Student: A tyrosine on a helix, with glutamates on either side, marks this site on protein DOUBLE-STRAND BREAK FORMATION isoform X1 from Macadamia integrifolia.

The target sequence is: MCQVSGTVAERTSLFRSQVENRRLNEGTLQILESVLTSKDVKSLLEIRSCLSEFVRSELAYILQEIAEKTVEQKLSVLEFFVRTFALVGHVESCLMLRYEALILRQHKSTTHLWLHVSYEEWLAFAERSLNNGFYSIAVKIVVGVVDMQKLELNPSMTVDRAIQRTKTCAADPL

The starting binder, a nanobody, is: QVQLVESGGGLVQAEGSLRLSCLVSGDISNIPGMGWYRQAPGKQREFVARIMKNGKLRYADSVRGRFTISKDNSKKTLYLQMGSLQPEDTAVYYCRLLAKKVYWGQGTQVTVSS

Computed backbone of the complex, before any changes:
Amino acid sequence: MCQVSGTVAERTSLFRSQVENRRLNEGTLQILESVLTSKDVKSLLEIRSCLSEFVRSELAYILQEIAEKTVEQKLSVLEFFVRTFALVGHVESCLMLRYEALILRQHKSTTHLWLHVSYEEWLAFAERSLNNGFYSIAVKIVVGVVDMQKLELNPSMTVDRAIQRTKTCAADPL
Amino acid sequence: QVQLVESGGGLVQAEGSLRLSCLVSGDISNIPGMGWYRQAPGKQREFVARIMKNGKLRYADSVRGRFTISKDNSKKTLYLQMGSLQPEDTAVYYCRLLAKKVYWGQGTQVTVSS
Repeated sequence: MCQVSGTVAERTSLFRSQVENRRLNEGTLQILESVLTSKDVKSLLEIRSCLSEFVRSELAYILQEIAEKTVEQKLSVLEFFVRTFALVGHVESCLMLRYEALILRQHKSTTHLWLHVSYEEWLAFAERSLNNGFYSIAVKIVVGVVDMQKLELNPSMTVDRAIQRTKTCAADPL
Repeated sequence: QVQLVESGGGLVQAEGSLRLSCLVSGDISNIPGMGWYRQAPGKQREFVARIMKNGKLRYADSVRGRFTISKDNSKKTLYLQMGSLQPEDTAVYYCRLLAKKVYWGQGTQVTVSS
């Protein structure tokens, strides 16, 4: 595991323990922040690398564990790990998980209209991906946005249609 | 429905050893992950060890080097060999199985006296 000493080692072990116990909450993120702001700067690169490997390994198992959970629970877990990868500086994983969260939201938006991902959200994420050198993700997003425009669907019109469908379903004869 | 039955707990002196067993009611060769958790009185349940389908192992830092997890597919049994036991290892130990959903056993008491 990571070679660290003193208080940094104790807090690193505590962070790992919290994730292993599935306590994926703000307190756990605060422990991680305290590890990464410690005065032991000699080990920070090693700490970031070791924690990135740990988090990637745990994420694979956690995604299997939550397969039957609600979309809200899945998004909460994804958001925890997005923030974790951002803190440890693993930008590729951070962006890939943000992309997966957007895909999950869009997939579930047919039944959960509030999860809809707007054109503006997609394009903002594509720009962030380009700025970080992740062109493959950005290309996938641009192609998806262009396909939506070829269907001549306005995001506002799509939302208006979803609202009308909701009103129609609520008025269905019993 | 998958059932898990833990056994092998008991009273042991500090520095002693115990081997816990978890018998599973079905085939375990294709189960994505199996492991052990424990809960001491007044504390939250905590991770102890995990073995994955591909043989990868993970241990809590507090037990690394003292505990060994293994499984026997033919006996449908998960094991935890516990060595160098200390009073802080006193807890109810639970078998946990990750399949399409998470399954827990009823627990087995381990008590380590000083």

How do they meet?

Tutor: That tyrosine is the target's Y61, numbering each chain sequentially and not by an antibody scheme. The binder's CDR2 and CDR3 loops cover the target from F54 to E65, while its framework meets the stretch from S13 to R23. All the structures and effects we discuss are a model's predictions, untested by experiment.

Student: The first mutant is R50→T. The binder's R50, in CDR2, lies against target Y61 and forms a salt bridge with E58, but is also near the positive R22. What happens?

Tutor: Predicted affinity is far lower than for the starting design, and no reliable binding pose emerges. Threonine removes the repulsion from target R22, but losing the salt bridge and the long side chain against Y61 probably costs much more.

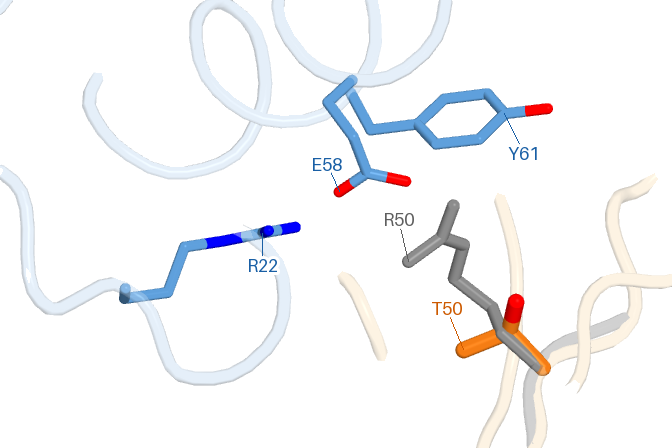
R50→T is laid onto the earlier pose, with the old side chain gray, the new one orange, and target R22, E58 and Y61 blue. The close-ups each come from a single predicted structure, whose polar contacts are dashed; the description keeps to bonds found in a majority of the models.

Student: What about R58→F? This CDR2 arginine rests on target F54, hydrogen-bonds to S57 and pairs with E58.

Tutor: The edit is predicted to destabilize the complex severely, leaving the binder's placement uncertain. A phenyl ring might pack against target F54, but it can supply neither polar interaction, which likely explains the loss.

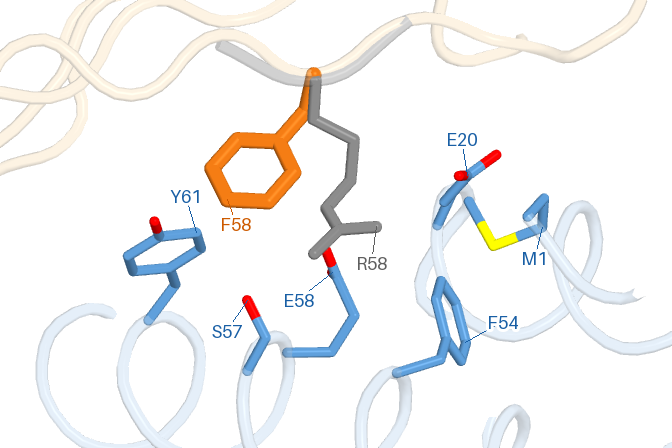
R58→F is overlaid on the earlier pose near target F54, S57, E58 and Y61.

Student: Suppose R58→F comes with R96→Y. The binder's R96, in CDR3, forms a salt bridge with target E65 and sits near R22.

Tutor: Again predicted affinity is far lower, with no dependable pose. Both edits remove partners for target glutamates, but R58→F is so damaging alone that the tyrosine's share cannot be judged.

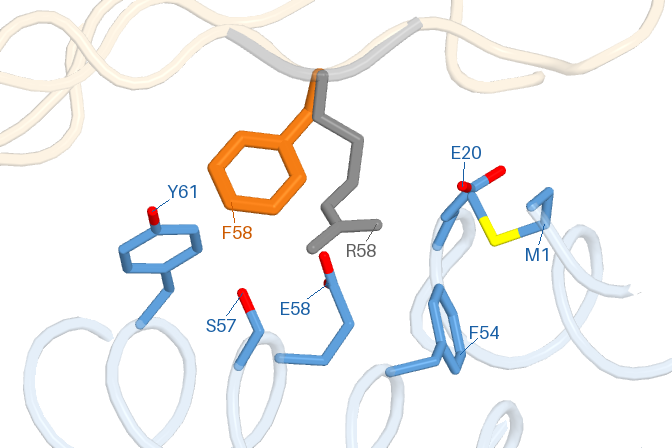
R58→F from the double mutant is placed on the earlier pose beside target F54, S57, E58 and Y61.

Student: Another mutant combines P32→A and M52→L. The CDR1 proline grazes target Q64, and the CDR2 methionine leans on target Y61.

Tutor: Together they are predicted to destabilize the complex greatly. The new contacts cannot be trusted. Branched leucine may fit the tyrosine less well than flexible methionine, or alanine may loosen CDR1; this mutant cannot separate the two.

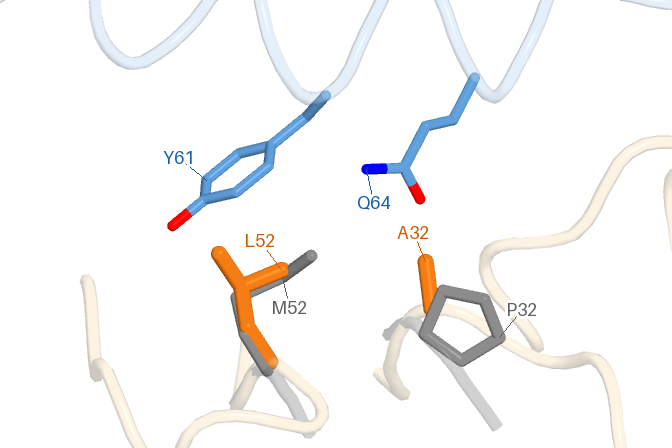
M52→L and P32→A are superimposed on the earlier pose with target Y61 and Q64.

Student: And Y59→F? The binder's Y59, in CDR2, only brushes target E20.

Tutor: Predicted affinity is much lower, and the binder finds no convincing position. Only a hydroxyl is removed, and so faint a contact does not explain the result.

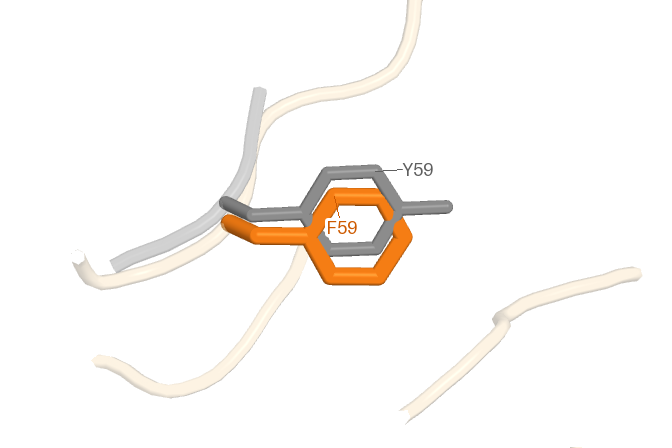
Y59→F is shown with no target residue close enough to draw.

Student: How does P32→S fare alone, given the proline's light touch on target Q64?

Tutor: It is predicted to destabilize the complex, though less drastically than the earlier edits. The pose is uncertain. A small polar serine may be a poor substitute for a nonpolar side chain here.

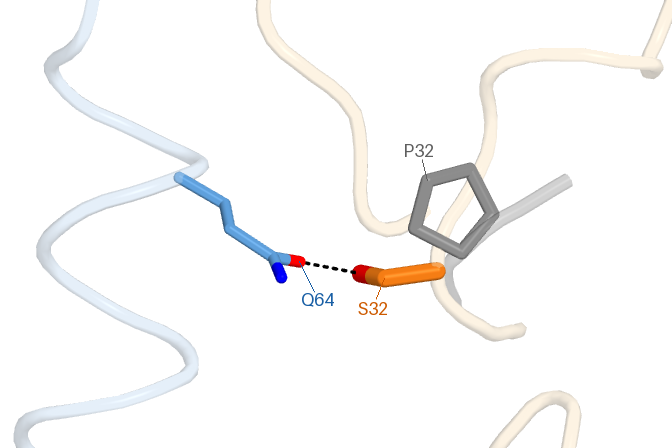
P32→S appears beside target Q64.

Student: R50→V returns to the binder arginine that contacts target E58 and Y61. What does valine do?

Tutor: It leaves predicted affinity far lower and the pose unresolved, so the starting design is still the running best. Valine is hydrophobic but, like threonine, short and uncharged, which suggests that reach and charge matter here.

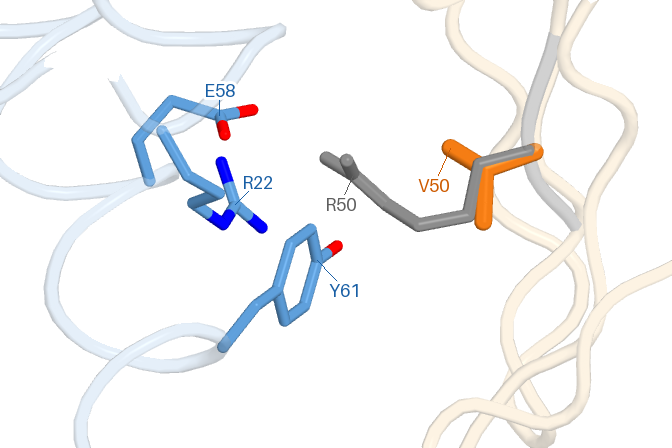
R50→V is set on the earlier pose among target R22, E58 and Y61.

Student: M52→D puts an acid in place of the methionine lying against target Y61. What follows?

Tutor: Predicted affinity is higher, and this mutant becomes the running best. The binder's D52 still packs against target Y61 and adds a hydrogen bond to it. That bond may help, as may a negative charge in a loop rich in arginine and lysine.

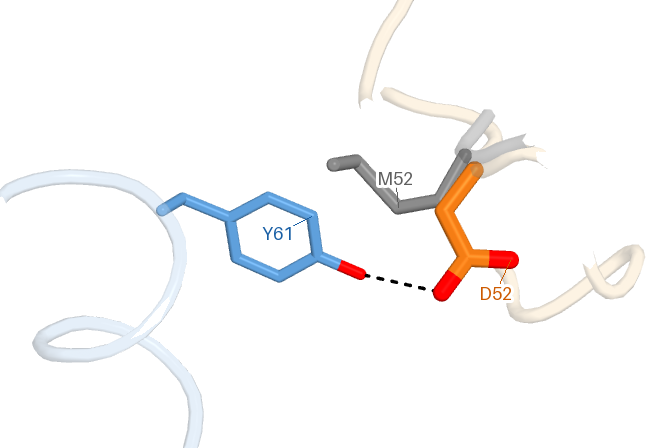
M52→D is shown next to target Y61.

Student: With D52 carried forward, what does R96→Y do alone? It replaces the arginine paired with target E65.

Tutor: It is predicted to destabilize the complex badly, and no credible pose remains. Tyrosine cannot balance the glutamate's charge, so the salt bridge seems worth more than any relief from repulsion by target R22.

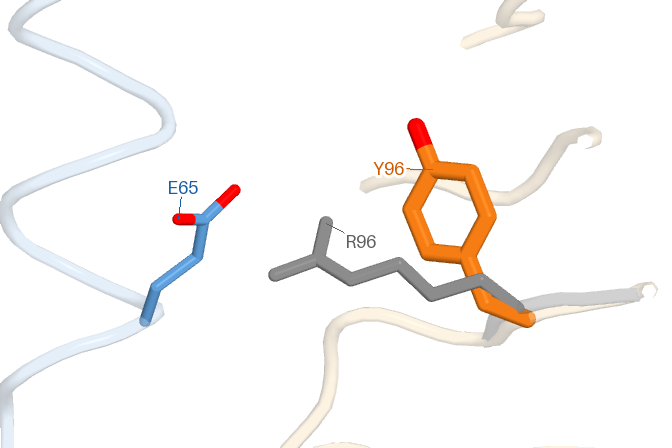
R96→Y is laid over the earlier pose by target E65.

Student: Next come K56→S and K100→G together. In the running best, K56 in CDR2 hydrogen-bonds to target S57, and K100 in CDR3 just reaches target E68.

Tutor: The pair is predicted to stabilize the complex, and both edits join D52 in the running best. The binder's S56 makes no lasting target contact, and G100 only skims target Q64 and E68. These contacts do not explain the gain, and neither edit can be credited alone.

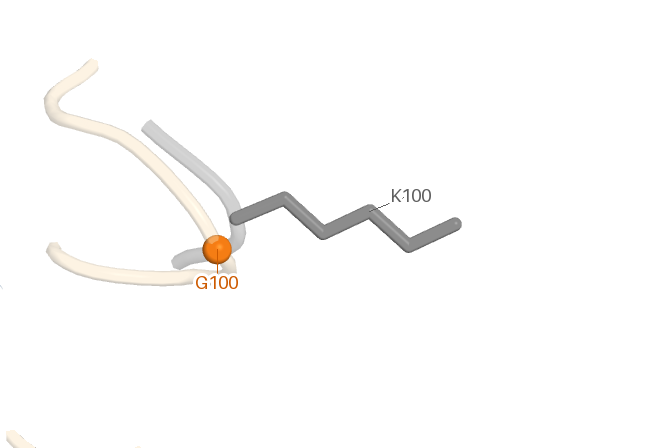
K100→G is shown without target residues, as none is near enough to draw.

Student: What about D52→L, replacing the aspartate that packs against target Y61 and hydrogen-bonds to it?

Tutor: Predicted affinity is far lower than for the running best. Leucine keeps the packing but loses the hydrogen bond. Elsewhere, binder R96 gains a hydrogen bond to target Y61 and binder R50 is no longer close to target R22, yet these shifts do not compensate. Aspartate's polarity or charge apparently offers something that packing alone does not.

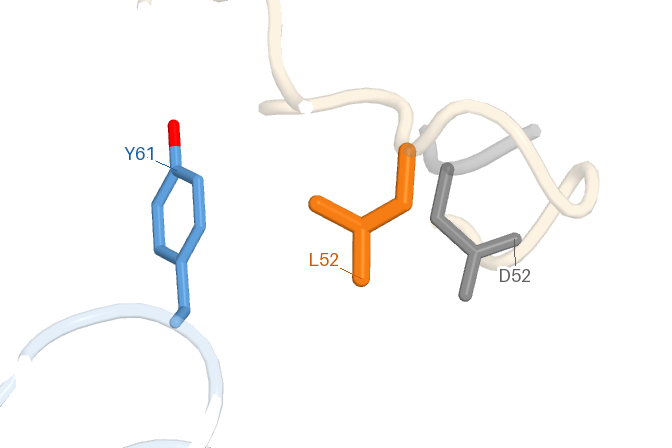
D52→L is drawn with target Y61.

Student: G33→K comes with R50→L. The CDR1 glycine has marginal contact with target Y61, while the arginine engages both that ring and target E58.

Tutor: This mutant is predicted to destabilize the complex greatly, with no well-defined binding mode. Losing the salt bridge is a likely cause, given the other edits at binder position 50. The lysine's own effect is unknown.

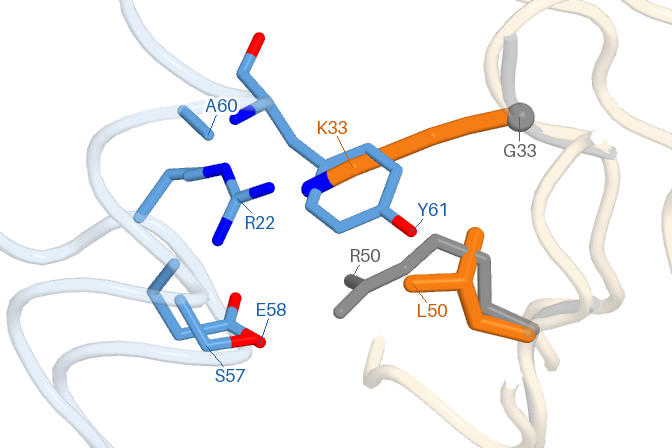
R50→L and G33→K are overlaid on the earlier pose near target R22, S57, E58, A60 and Y61.

Student: And R50→N with G100→A? That changes the same partner of target E58, plus the glycine at the fringe of target Q64 and E68.

Tutor: For this pair, predicted affinity is much lower, and the binder cannot be placed reliably. Asparagine can form hydrogen bonds but is probably too short, as well as neutral, to stand in for arginine. The alanine may also contribute.

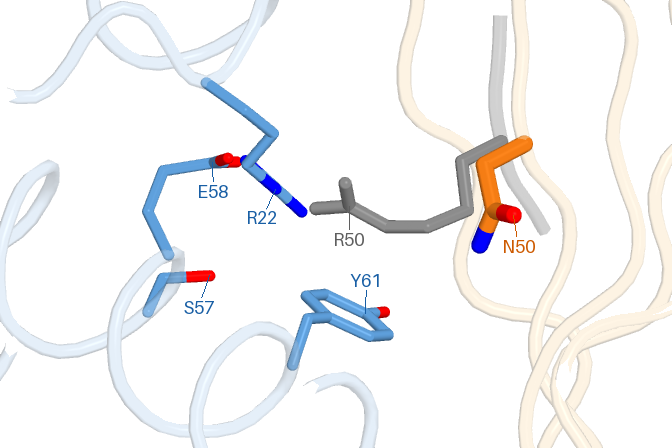
R50→N appears with target R22, S57, E58 and Y61.

Student: What if R50→P replaces that arginine against target E58 and Y61?

Tutor: Proline is predicted to destabilize the complex severely, again without a trustworthy pose. It presumably suffers from the same lack of charge and reach, and it may also distort the binder's strand.

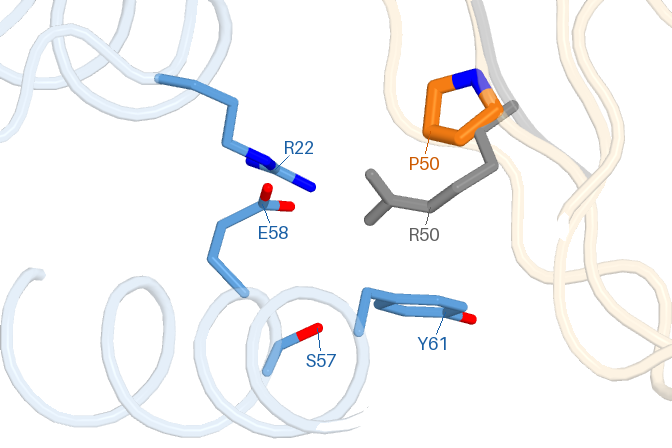
R50→P is placed on the earlier pose amid target R22, S57, E58 and Y61.

Student: D52→K reverses the charge of the binder residue hydrogen-bonded to target Y61. How does that fare?

Tutor: Predicted affinity is far lower. Lysine still lies against target Y61, but its hydrogen bond goes to target S57. Although the target helix is acidic, another positive charge may sit poorly among the binder's own CDR2 arginines.

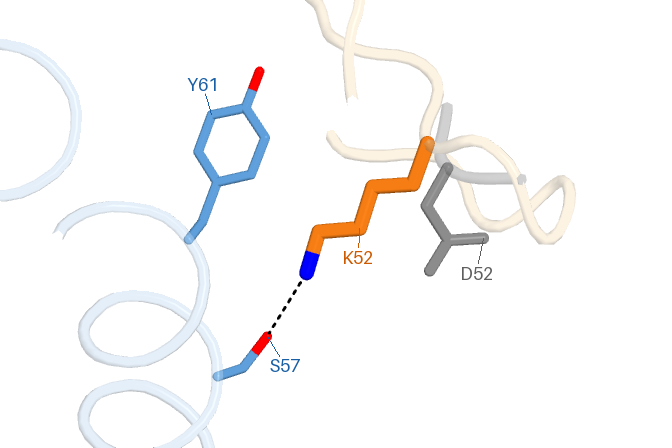
D52→K is shown alongside target S57 and Y61.

Student: And P32→V? In the running best, this proline packs against target Q64.

Tutor: Valine is predicted to stabilize the complex, and it is carried forward. It contacts both Y61 and Q64 on the target, so its branched nonpolar side chain probably covers them better than proline or serine can. Binder R58 also regains the hydrogen bond to target S57 seen at the start, and binder R96 is no longer near target R22. However, binder D52 loses its packing and hydrogen bond with target Y61, so those contacts appear dispensable here.

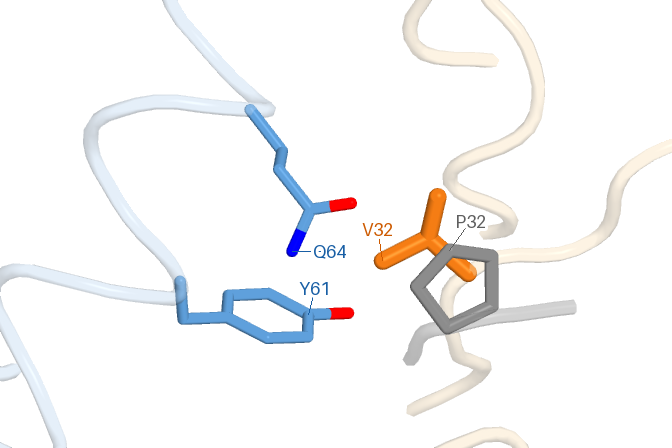
P32→V is drawn beside target Y61 and Q64.

Student: Which design is best overall?

Tutor: The one carrying P32→V, M52→D, K56→S and K100→G. Its predicted affinity is far higher than the starting design's, and its interface is modelled with confidence.

Its sequence is: QVQLVESGGGLVQAEGSLRLSCLVSGDISNIVGMGWYRQAPGKQREFVARIDKNGSLRYADSVRGRFTISKDNSKKTLYLQMGSLQPEDTAVYYCRLLAGKVYWGQGTQVTVSS

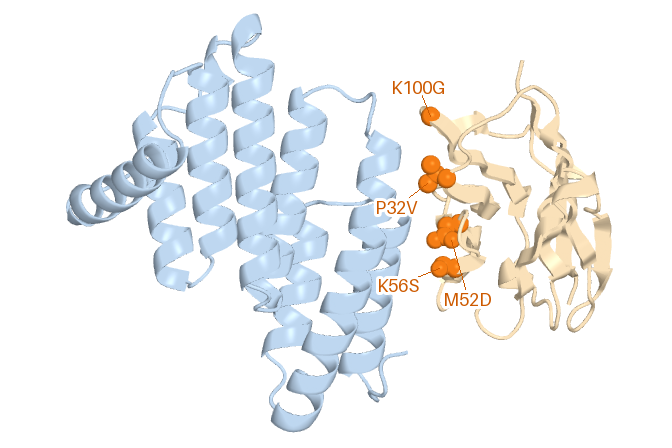
The whole final complex has the target in pale blue, the binder in pale orange, and side chains that differ from the start as orange spheres.

Student: So what does this target want from a binder?

Tutor: The predictions favor arginines facing its glutamates: binder R50 and R58 at target E58, and binder R96 at target E65. They also favor nonpolar cover for target Y61 and Q64, supplied by binder V32 and L98. At binder position 52, aspartate does better than methionine, leucine or lysine, perhaps through its charge.

In the framework, binder Q44 hydrogen-bonds to target R23, binder F47 meets target E20 and N21, and binder D61 engages target S13 and R16. No mutant probes these residues or L98.

The predictions argue against neutral replacements for the three arginines, even those near target R22. In the binder they also disfavor leucine or lysine at 52, serine at 32, and removing the hydroxyl of Y59.